# Side-chain replacements in a minibinder against TlpA

The target was the thiol:disulfide interchange protein TlpA from Pseudomonadota.

Target sequence: MAFAKTPGEVAVGAVLPDATMTGLTVPYRKLSDFRGKPLIINVWASWCGPCRAEMGSLERLSRLKGASQFTLIGISTDDHPEAALVFVQRTGTSFGHFIDQRLVLENMLGADRLPLTVLVDAQGRVVDKIVGAREWDSPESLKLIGKAFRIRL

Starting binder sequence: MDLQEILALKRMYEILSEYGLEGQLEQKMEEFRKFVKENKGKMSPEDIREKFLWLLRREIYREYVQ

Here is the predicted structure of the unmutated complex.
Amino acid sequence: MAFAKTPGEVAVGAVLPDATMTGLTVPYRKLSDFRGKPLIINVWASWCGPCRAEMGSLERLSRLKGASQFTLIGISTDDHPEAALVFVQRTGTSFGHFIDQRLVLENMLGADRLPLTVLVDAQGRVVDKIVGAREWDSPESLKLIGKAFRIRL
Amino acid sequence: MDLQEILALKRMYEILSEYGLEGQLEQKMEEFRKFVKENKGKMSPEDIREKFLWLLRREIYREYVQ
């Protein structure tokens, strides 16, 4: 049974508290701004090889016709915005990215190992956490997301 | 001292100084050198430095921001 792995981590089944997210490629937002629609949060860092390896599939996922049914965001855990911006540029992702320089979101989401992808429903409840790189546009991943959000992809 | 050690030293001093922990600098540099040995050939030198600094920030921020 996977409970919180870090102090202050929100467990699967619990509602994410509101938090401010500093923008990296987009203006700042609050987590509560995303309620009303399923949310996929990808937590990464510029030094993380597996994070880099999966970004192409996240971009392909974001471009699927059915992707309008959820929001996809990235959260960098980098200390330096410059390194995070280079990573985004080199991986070519078009979805919005935020930066968590003080590791507040990292702690809340339990991103002890990267990459971490967190599936959050329209009410702000954590539905699933997936550790490690994945082909996010694969049939298996689409089935996972579709089931979690109760949507057709 | 190579470039990665110089950059790590400078950044570690900044991080440690923010919390009055400058006295730990020598110990953290020793830890960095061990970490470099453990990861050489597996990651680029820049990624090794950045990962170490990420781990250091987690350690400090959990202890002193909490």

All structures and binding effects described here were predicted by computation, and none was measured experimentally.

## Helix 3 and the surface around the target's Glu106

The mutant combining Arg58Glu and Tyr61Leu, both in the binder's helix 3, was a much poorer predicted binder than its parent, the starting design. Arg58 had formed a salt bridge with the target's Glu106, and Tyr61 had rested against the target's Leu103. The mutant could not be placed reliably. Facing one carboxylate with another was a plausible cause, although the loss of the aromatic ring may have contributed.

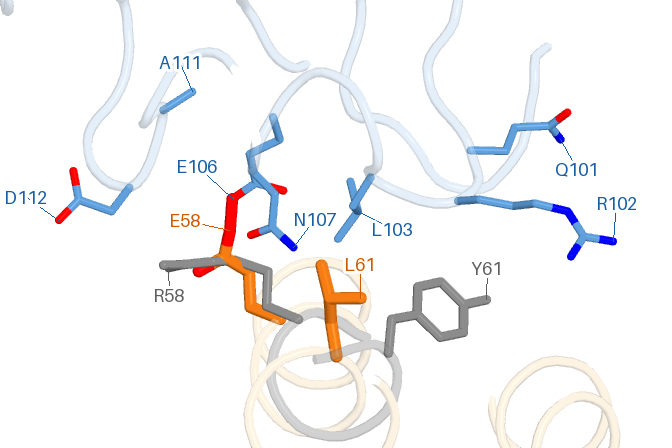
Arg58Glu and Tyr61Leu near the target's Leu103 and Glu106, with old side chains in gray, new ones in orange and target residues in blue. Each close-up shows one of several predicted models, with close polar atoms joined by dashes; some don't hold up in repeat predictions, and the text doesn't count them.

Pairing Arg58Glu with Gln66Lys reduced predicted binding. The binder's terminal Gln66 had only grazed the target's Pro7, so charge reversal at position 58 seemed the likelier cause, but the modelled complex was too uncertain to confirm this.

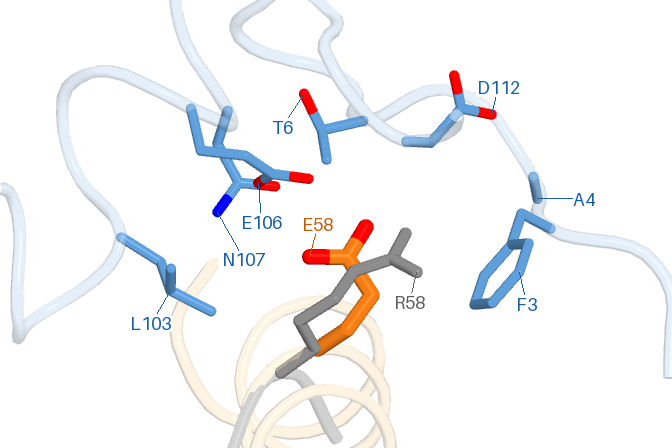
Arg58Glu with the target's Leu103, Glu106, Asn107 and Asp112.

The predicted effect of Glu18Gln with Arg58Phe was negative. Position 18, in helix 1, made no lasting contact in either form. Phe58 lay against the target's Glu106, Asn107 and Asp112, while the binder's Trp54 and Tyr61 gained contacts and its Arg11 left the target's His80. A nonpolar ring on this acidic surface probably could not make up for the lost salt bridge.

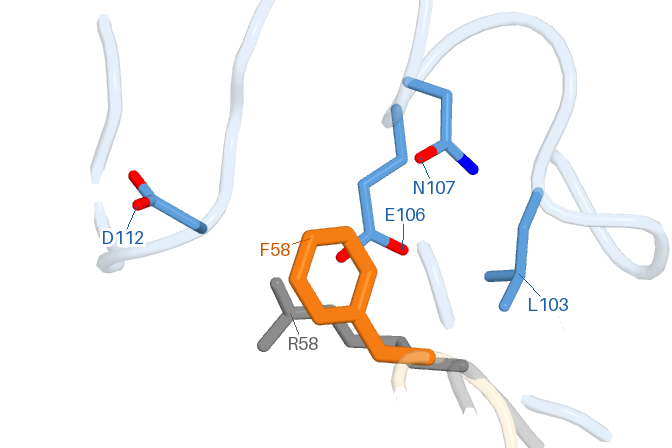
Arg58Phe beside the target's Glu106, Asn107 and Asp112.

## Helix 3 between the target's Trp47 and Glu106

Glu50Asn with Trp54His gave a better predicted binder, which became the parent. Asn50 touched the target's Trp47, as the glutamate had. Trp54 had lain against the target's Trp47, Thr77 and Leu114 and hydrogen-bonded to Thr77; His54 sat against Trp47, Thr77 and Leu103 and hydrogen-bonded to Trp47 and Glu106. The binder's Arg58 also gained a hydrogen bond to the backbone of the target's Asp112. A smaller, more polar ring may have suited this partly polar site, but the two replacements were not tested separately.

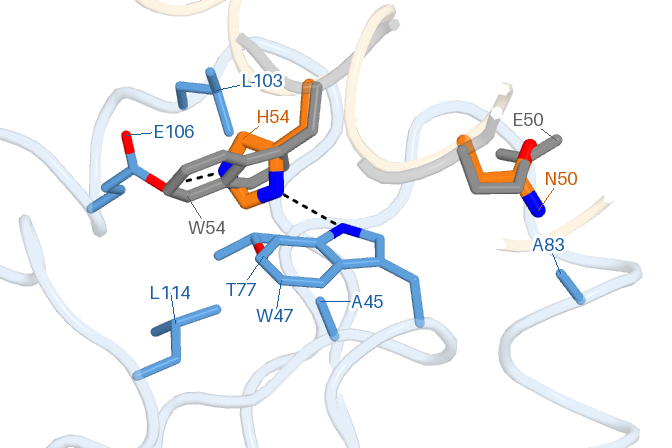
Trp54His and Glu50Asn with the target's Trp47, Thr77, Leu103 and Glu106.

## Polar contacts of helices 1 and 3

Predicted binding was greatly reduced by Arg58Asn with Tyr61Phe. In the parent, Arg58 paired with the target's Glu106 and reached the backbone of Ala111 and Asp112, while Tyr61 touched the target's Asn107. No dependable arrangement emerged for the mutant. Asparagine lacks arginine's reach and charge, and phenylalanine lacks tyrosine's hydroxyl, so either loss could have mattered.

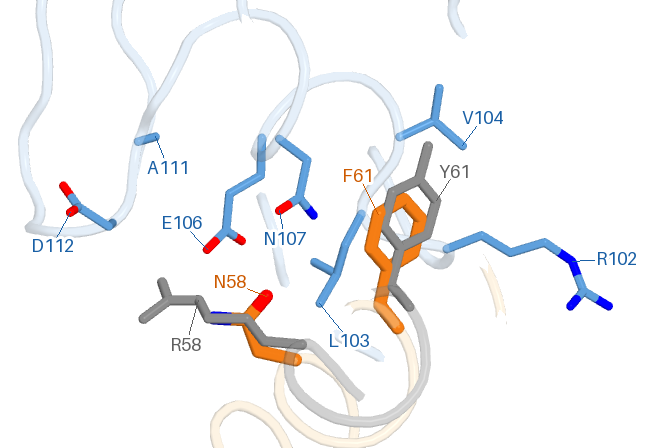
Tyr61Phe and Arg58Asn near the target's Glu106, Asn107 and Asp112.

Arg11His with Arg62Leu had a strongly negative predicted effect. The binder's Arg11, in helix 1, had formed a salt bridge with the target's Asp79, and its Arg62, in helix 3, with the target's Asp112. The mutant's position was unresolved, consistent with a need for at least one of these charges.

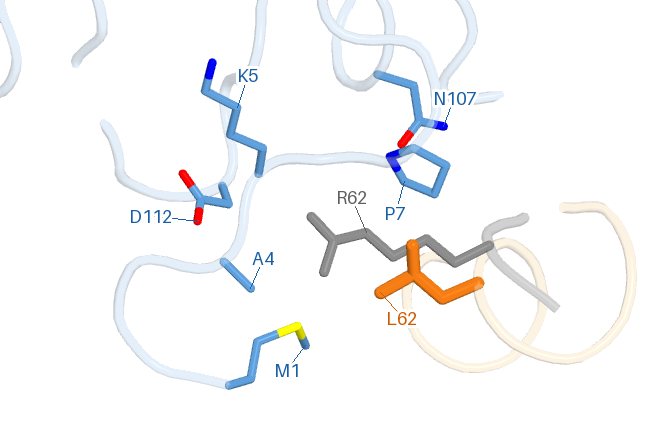
Arg62Leu near the target's Pro7, Asn107 and Asp112.

The mutant carrying Glu18Asp and Arg58Glu was a far poorer predicted binder. In this parent, Glu18 formed a salt bridge with the target's Arg102, which a shorter aspartate might struggle to reach. Glu58 again brought negative charge to the site beside the target's Glu106 and Asp112. Without a reliable model, the two effects could not be distinguished.

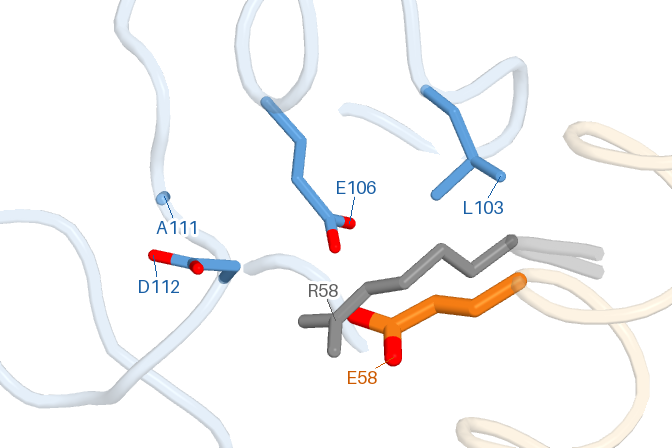
Arg58Glu with the target's Glu106, Ala111 and Asp112.

## The face of helix 3 from the target's Trp47 to Asp112

Lys51Val alone sharply reduced predicted binding. Valine still touched the target's Trp47, but the binder's Asp47 lost contact with that ring and His54 lost its hydrogen bond to it. Farther along, the binder's Arg57 lost its salt bridge to the target's Asp79. Lysine's long, flexible chain and positive tip can both interact favorably with an indole, and may have helped to seat the helix.

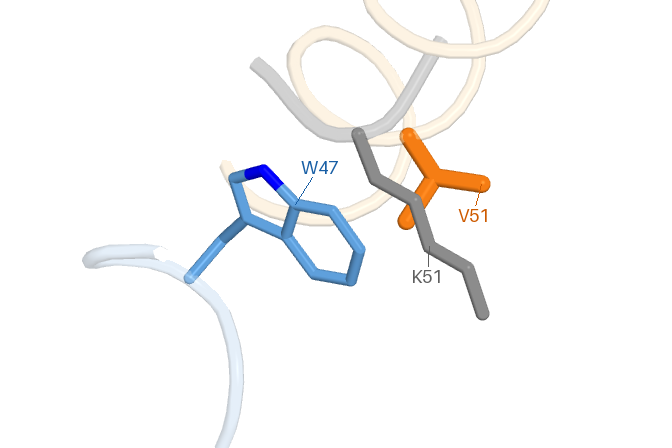
Lys51Val beside the target's Trp47.

For Arg57Met with Arg58Glu, the predicted effect was strongly negative. Arg57 had paired with the target's Asp79, lain against Leu103 and hydrogen-bonded to the backbone of Thr77, Asp78 and Gln101. Methionine could supply none of the polar interactions, but Arg58Glu had already accompanied losses, so its share was unclear. The binding geometry could not be established.

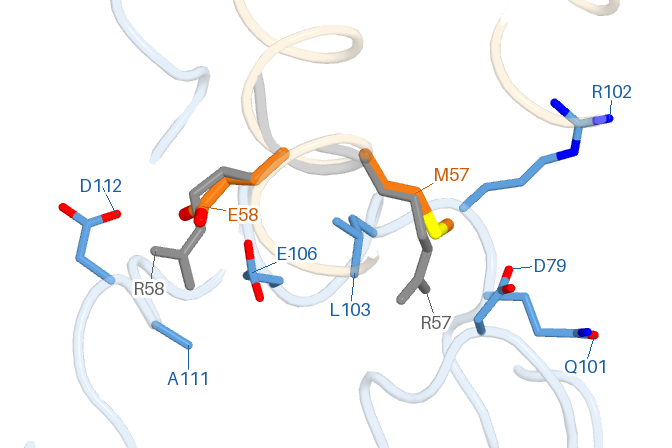
Arg57Met and Arg58Glu, overlaid on the parent's pose, with the target's Asp79, Gln101 and Glu106.

Tyr61Leu with Arg62His made a poorer predicted binder. Leu61 contacted the target's Leu103, whereas the tyrosine had contacted Asn107. His62 only brushed the target's Asn107, giving up the arginine's salt bridge to Asp112, and the binder's Arg57 lost its pairing with the target's Asp79. The missing charge pairs offered a plausible explanation.

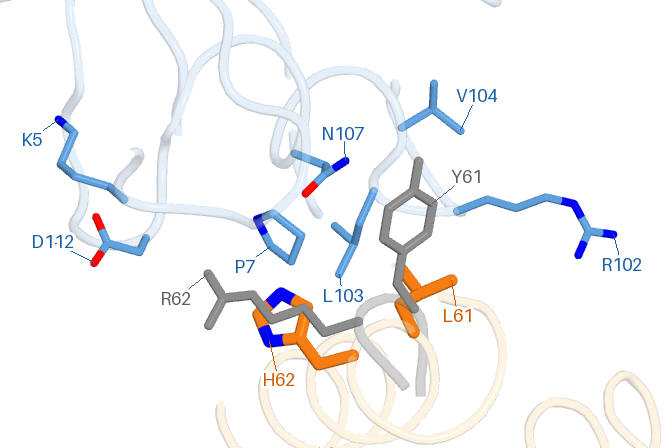
Tyr61Leu and Arg62His near the target's Leu103, Asn107 and Asp112.

Predicted binding was reduced with Arg57Gln and Glu63Leu. Neither side chain at position 63 engaged the target consistently. Gln57 still touched the target's Asp79, but without the salt bridge or backbone hydrogen bonds, suggesting that a neutral amide was inadequate beside this acidic loop.

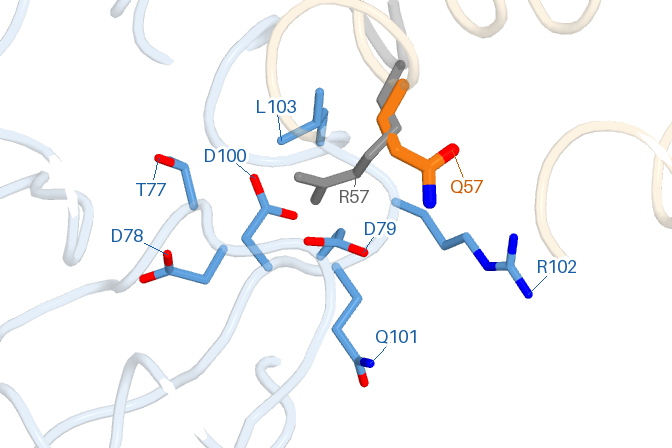
Arg57Gln with the target's Thr77, Asp78, Asp79 and Gln101.

Combining Tyr19Trp and Lys51Leu gave a much poorer predicted binder. Position 19, in helix 1, skimmed the target's Arg102 in both forms. Leu51 stayed against the target's Trp47, and the binder's Arg62 gained contact with the target's Thr6, but the hydrogen bond from the binder's His54 to Trp47 disappeared. The resemblance to Lys51Val suggested that hydrophobic contact alone was insufficient at position 51.

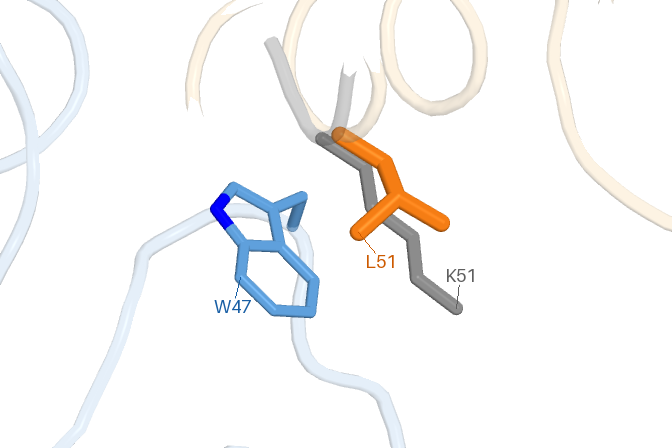
Lys51Leu beside the target's Trp47.

Asn50Met with Arg57Lys improved predicted binding, and this mutant became the parent. Met50 kept the contact with the target's Trp47, offering it a flexible, nonpolar chain. Lys57 retained the salt bridge to the target's Asp79, the Leu103 contact and the hydrogen bond to the Gln101 backbone, though not those to Thr77 and Asp78. The binder's His54 exchanged its hydrogen bond to the target's Trp47 for one to the Thr77 backbone, and its Tyr61 moved from the target's Asn107 to hydrogen-bond with Arg102. Preserving the charge at position 57 probably allowed this rearrangement, but neither replacement could be credited alone.

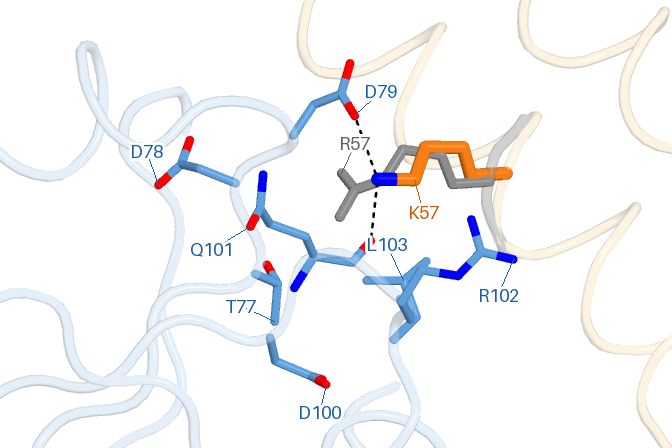
Arg57Lys with the target's Asp79, Gln101 and Leu103.

## Positions outside and within the contact surface

The predicted effect of Met12Ala, in helix 1, was positive, and it was carried forward into the parent. Neither methionine nor alanine made persistent contact with the target, so the interface did not explain the gain. An effect on the binder's own fold was possible, since alanine favors helices.

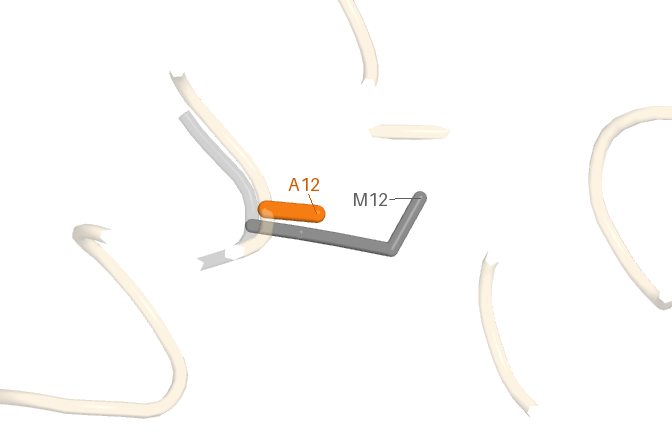
Met12Ala, with no target residue near enough to be drawn.

Arg58Gln by itself produced a far poorer predicted binder. Glutamine hydrogen-bonded to the target's Glu106, but the salt bridge and the contacts with Asp112 were gone; the binder's Arg62 newly touched the target's Pro7. Together with the glutamate, phenylalanine and asparagine mutants, this isolated replacement pointed to a need for length and positive charge at position 58.

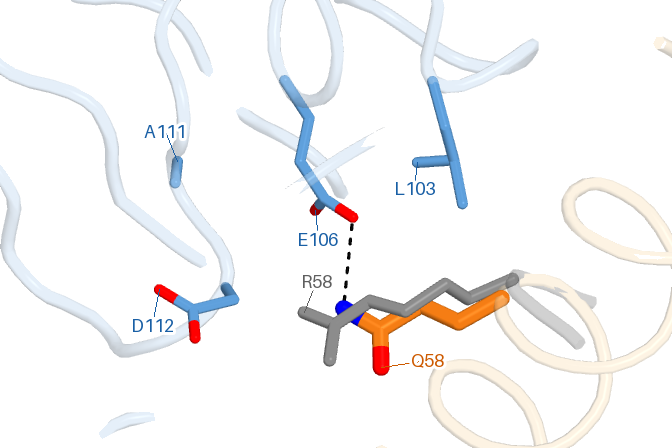
Arg58Gln with the target's Glu106, Ala111 and Asp112.

With His54Leu, predicted binding was greatly reduced. Histidine had nestled among the target's Trp47, Thr77 and Leu103 while hydrogen-bonding to Glu106 and the Thr77 backbone. The mutant had no well-defined placement. Unlike histidine and the original tryptophan, leucine has neither an aromatic ring nor a side-chain hydrogen-bond donor, which may explain the loss.

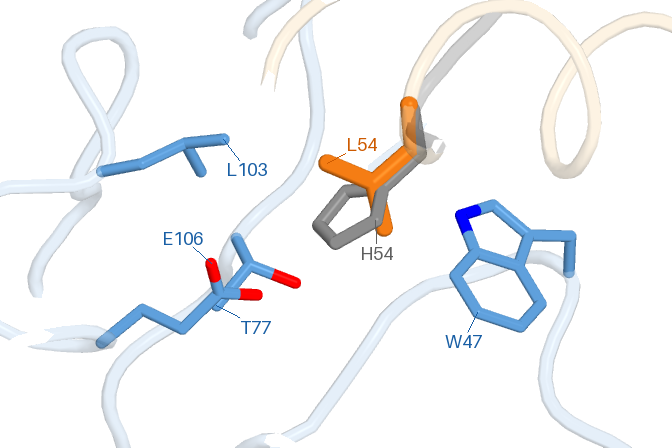
His54Leu, overlaid on the parent's pose, with the target's Trp47, Thr77, Leu103 and Glu106.

Asp2Ser left predicted binding essentially unchanged and was not retained. This position, in the binder's N-terminal loop, had no regular partner on the target before or after replacement.

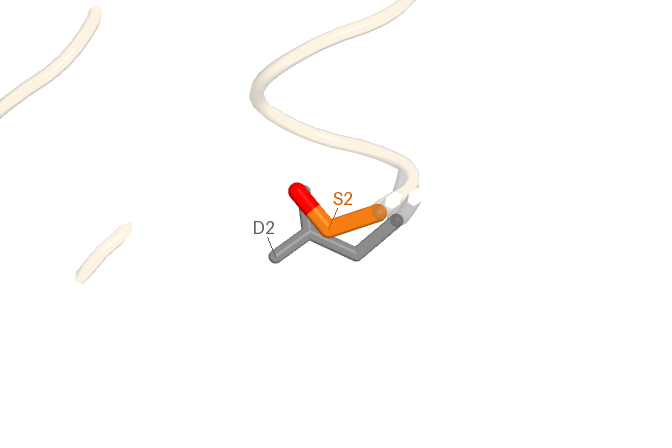
Asp2Ser, with no target residue close enough to show.

Lys51Thr had a strongly negative predicted effect. Lysine had lain against the target's Trp47, whereas the threonine mutant could not be positioned with confidence. Polar threonine, like nonpolar valine and leucine, is shorter than lysine and uncharged, so length, charge or both probably mattered.

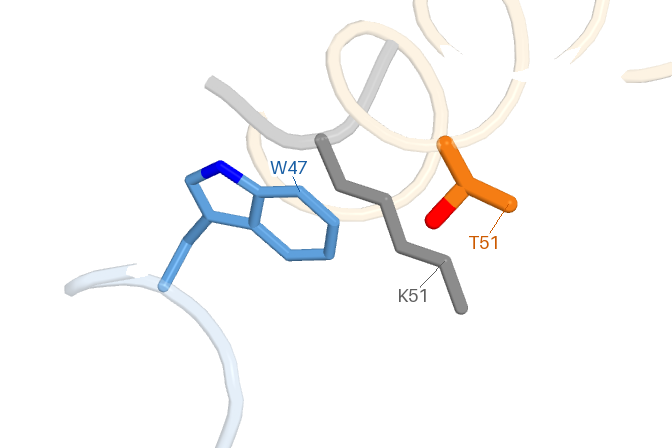
Lys51Thr beside the target's Trp47.

## The complete interface

The best design carried Met12Ala, Glu50Met, Trp54His and Arg57Lys relative to the starting sequence. It was a far better predicted binder, with a confidently modelled interface.

Final binder sequence: MDLQEILALKRAYEILSEYGLEGQLEQKMEEFRKFVKENKGKMSPEDIRMKFLHLLKREIYREYVQ

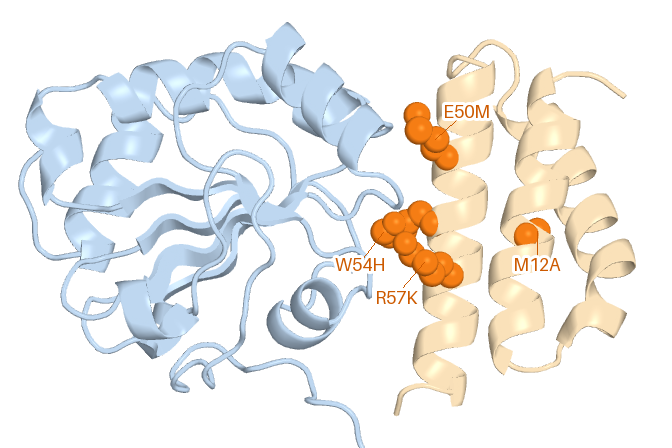
The final complex, with the target in pale blue, the binder in pale orange and the side chains that differ from the start as orange spheres.

The predictions favored a binder whose helix 3 presented positive charges to the target's acidic residues. These were arginine at position 58 for Glu106 and Asp112, lysine or arginine at 57 for Asp79, and, on less direct evidence, arginine at 62 for Asp112. Around the target's Trp47, they favored lysine at 51 and a hydrogen-bonding aromatic ring at 54, with histidine there and methionine at 50 in the best design.

Other contacts were not tested in isolation. The binder's Arg11 paired with the target's Asp79, its Asp47 with the target's Arg52, and its Glu18, Tyr19 and Tyr61 engaged the target's Arg102. The predictions argued against acidic or neutral residues at 58, short uncharged residues at 51 and leucine at 54, and more tentatively against removing the charges at 57 and 62. Merely keeping contact with this target was often not enough to preserve predicted binding when a charge or hydrogen bond was lost.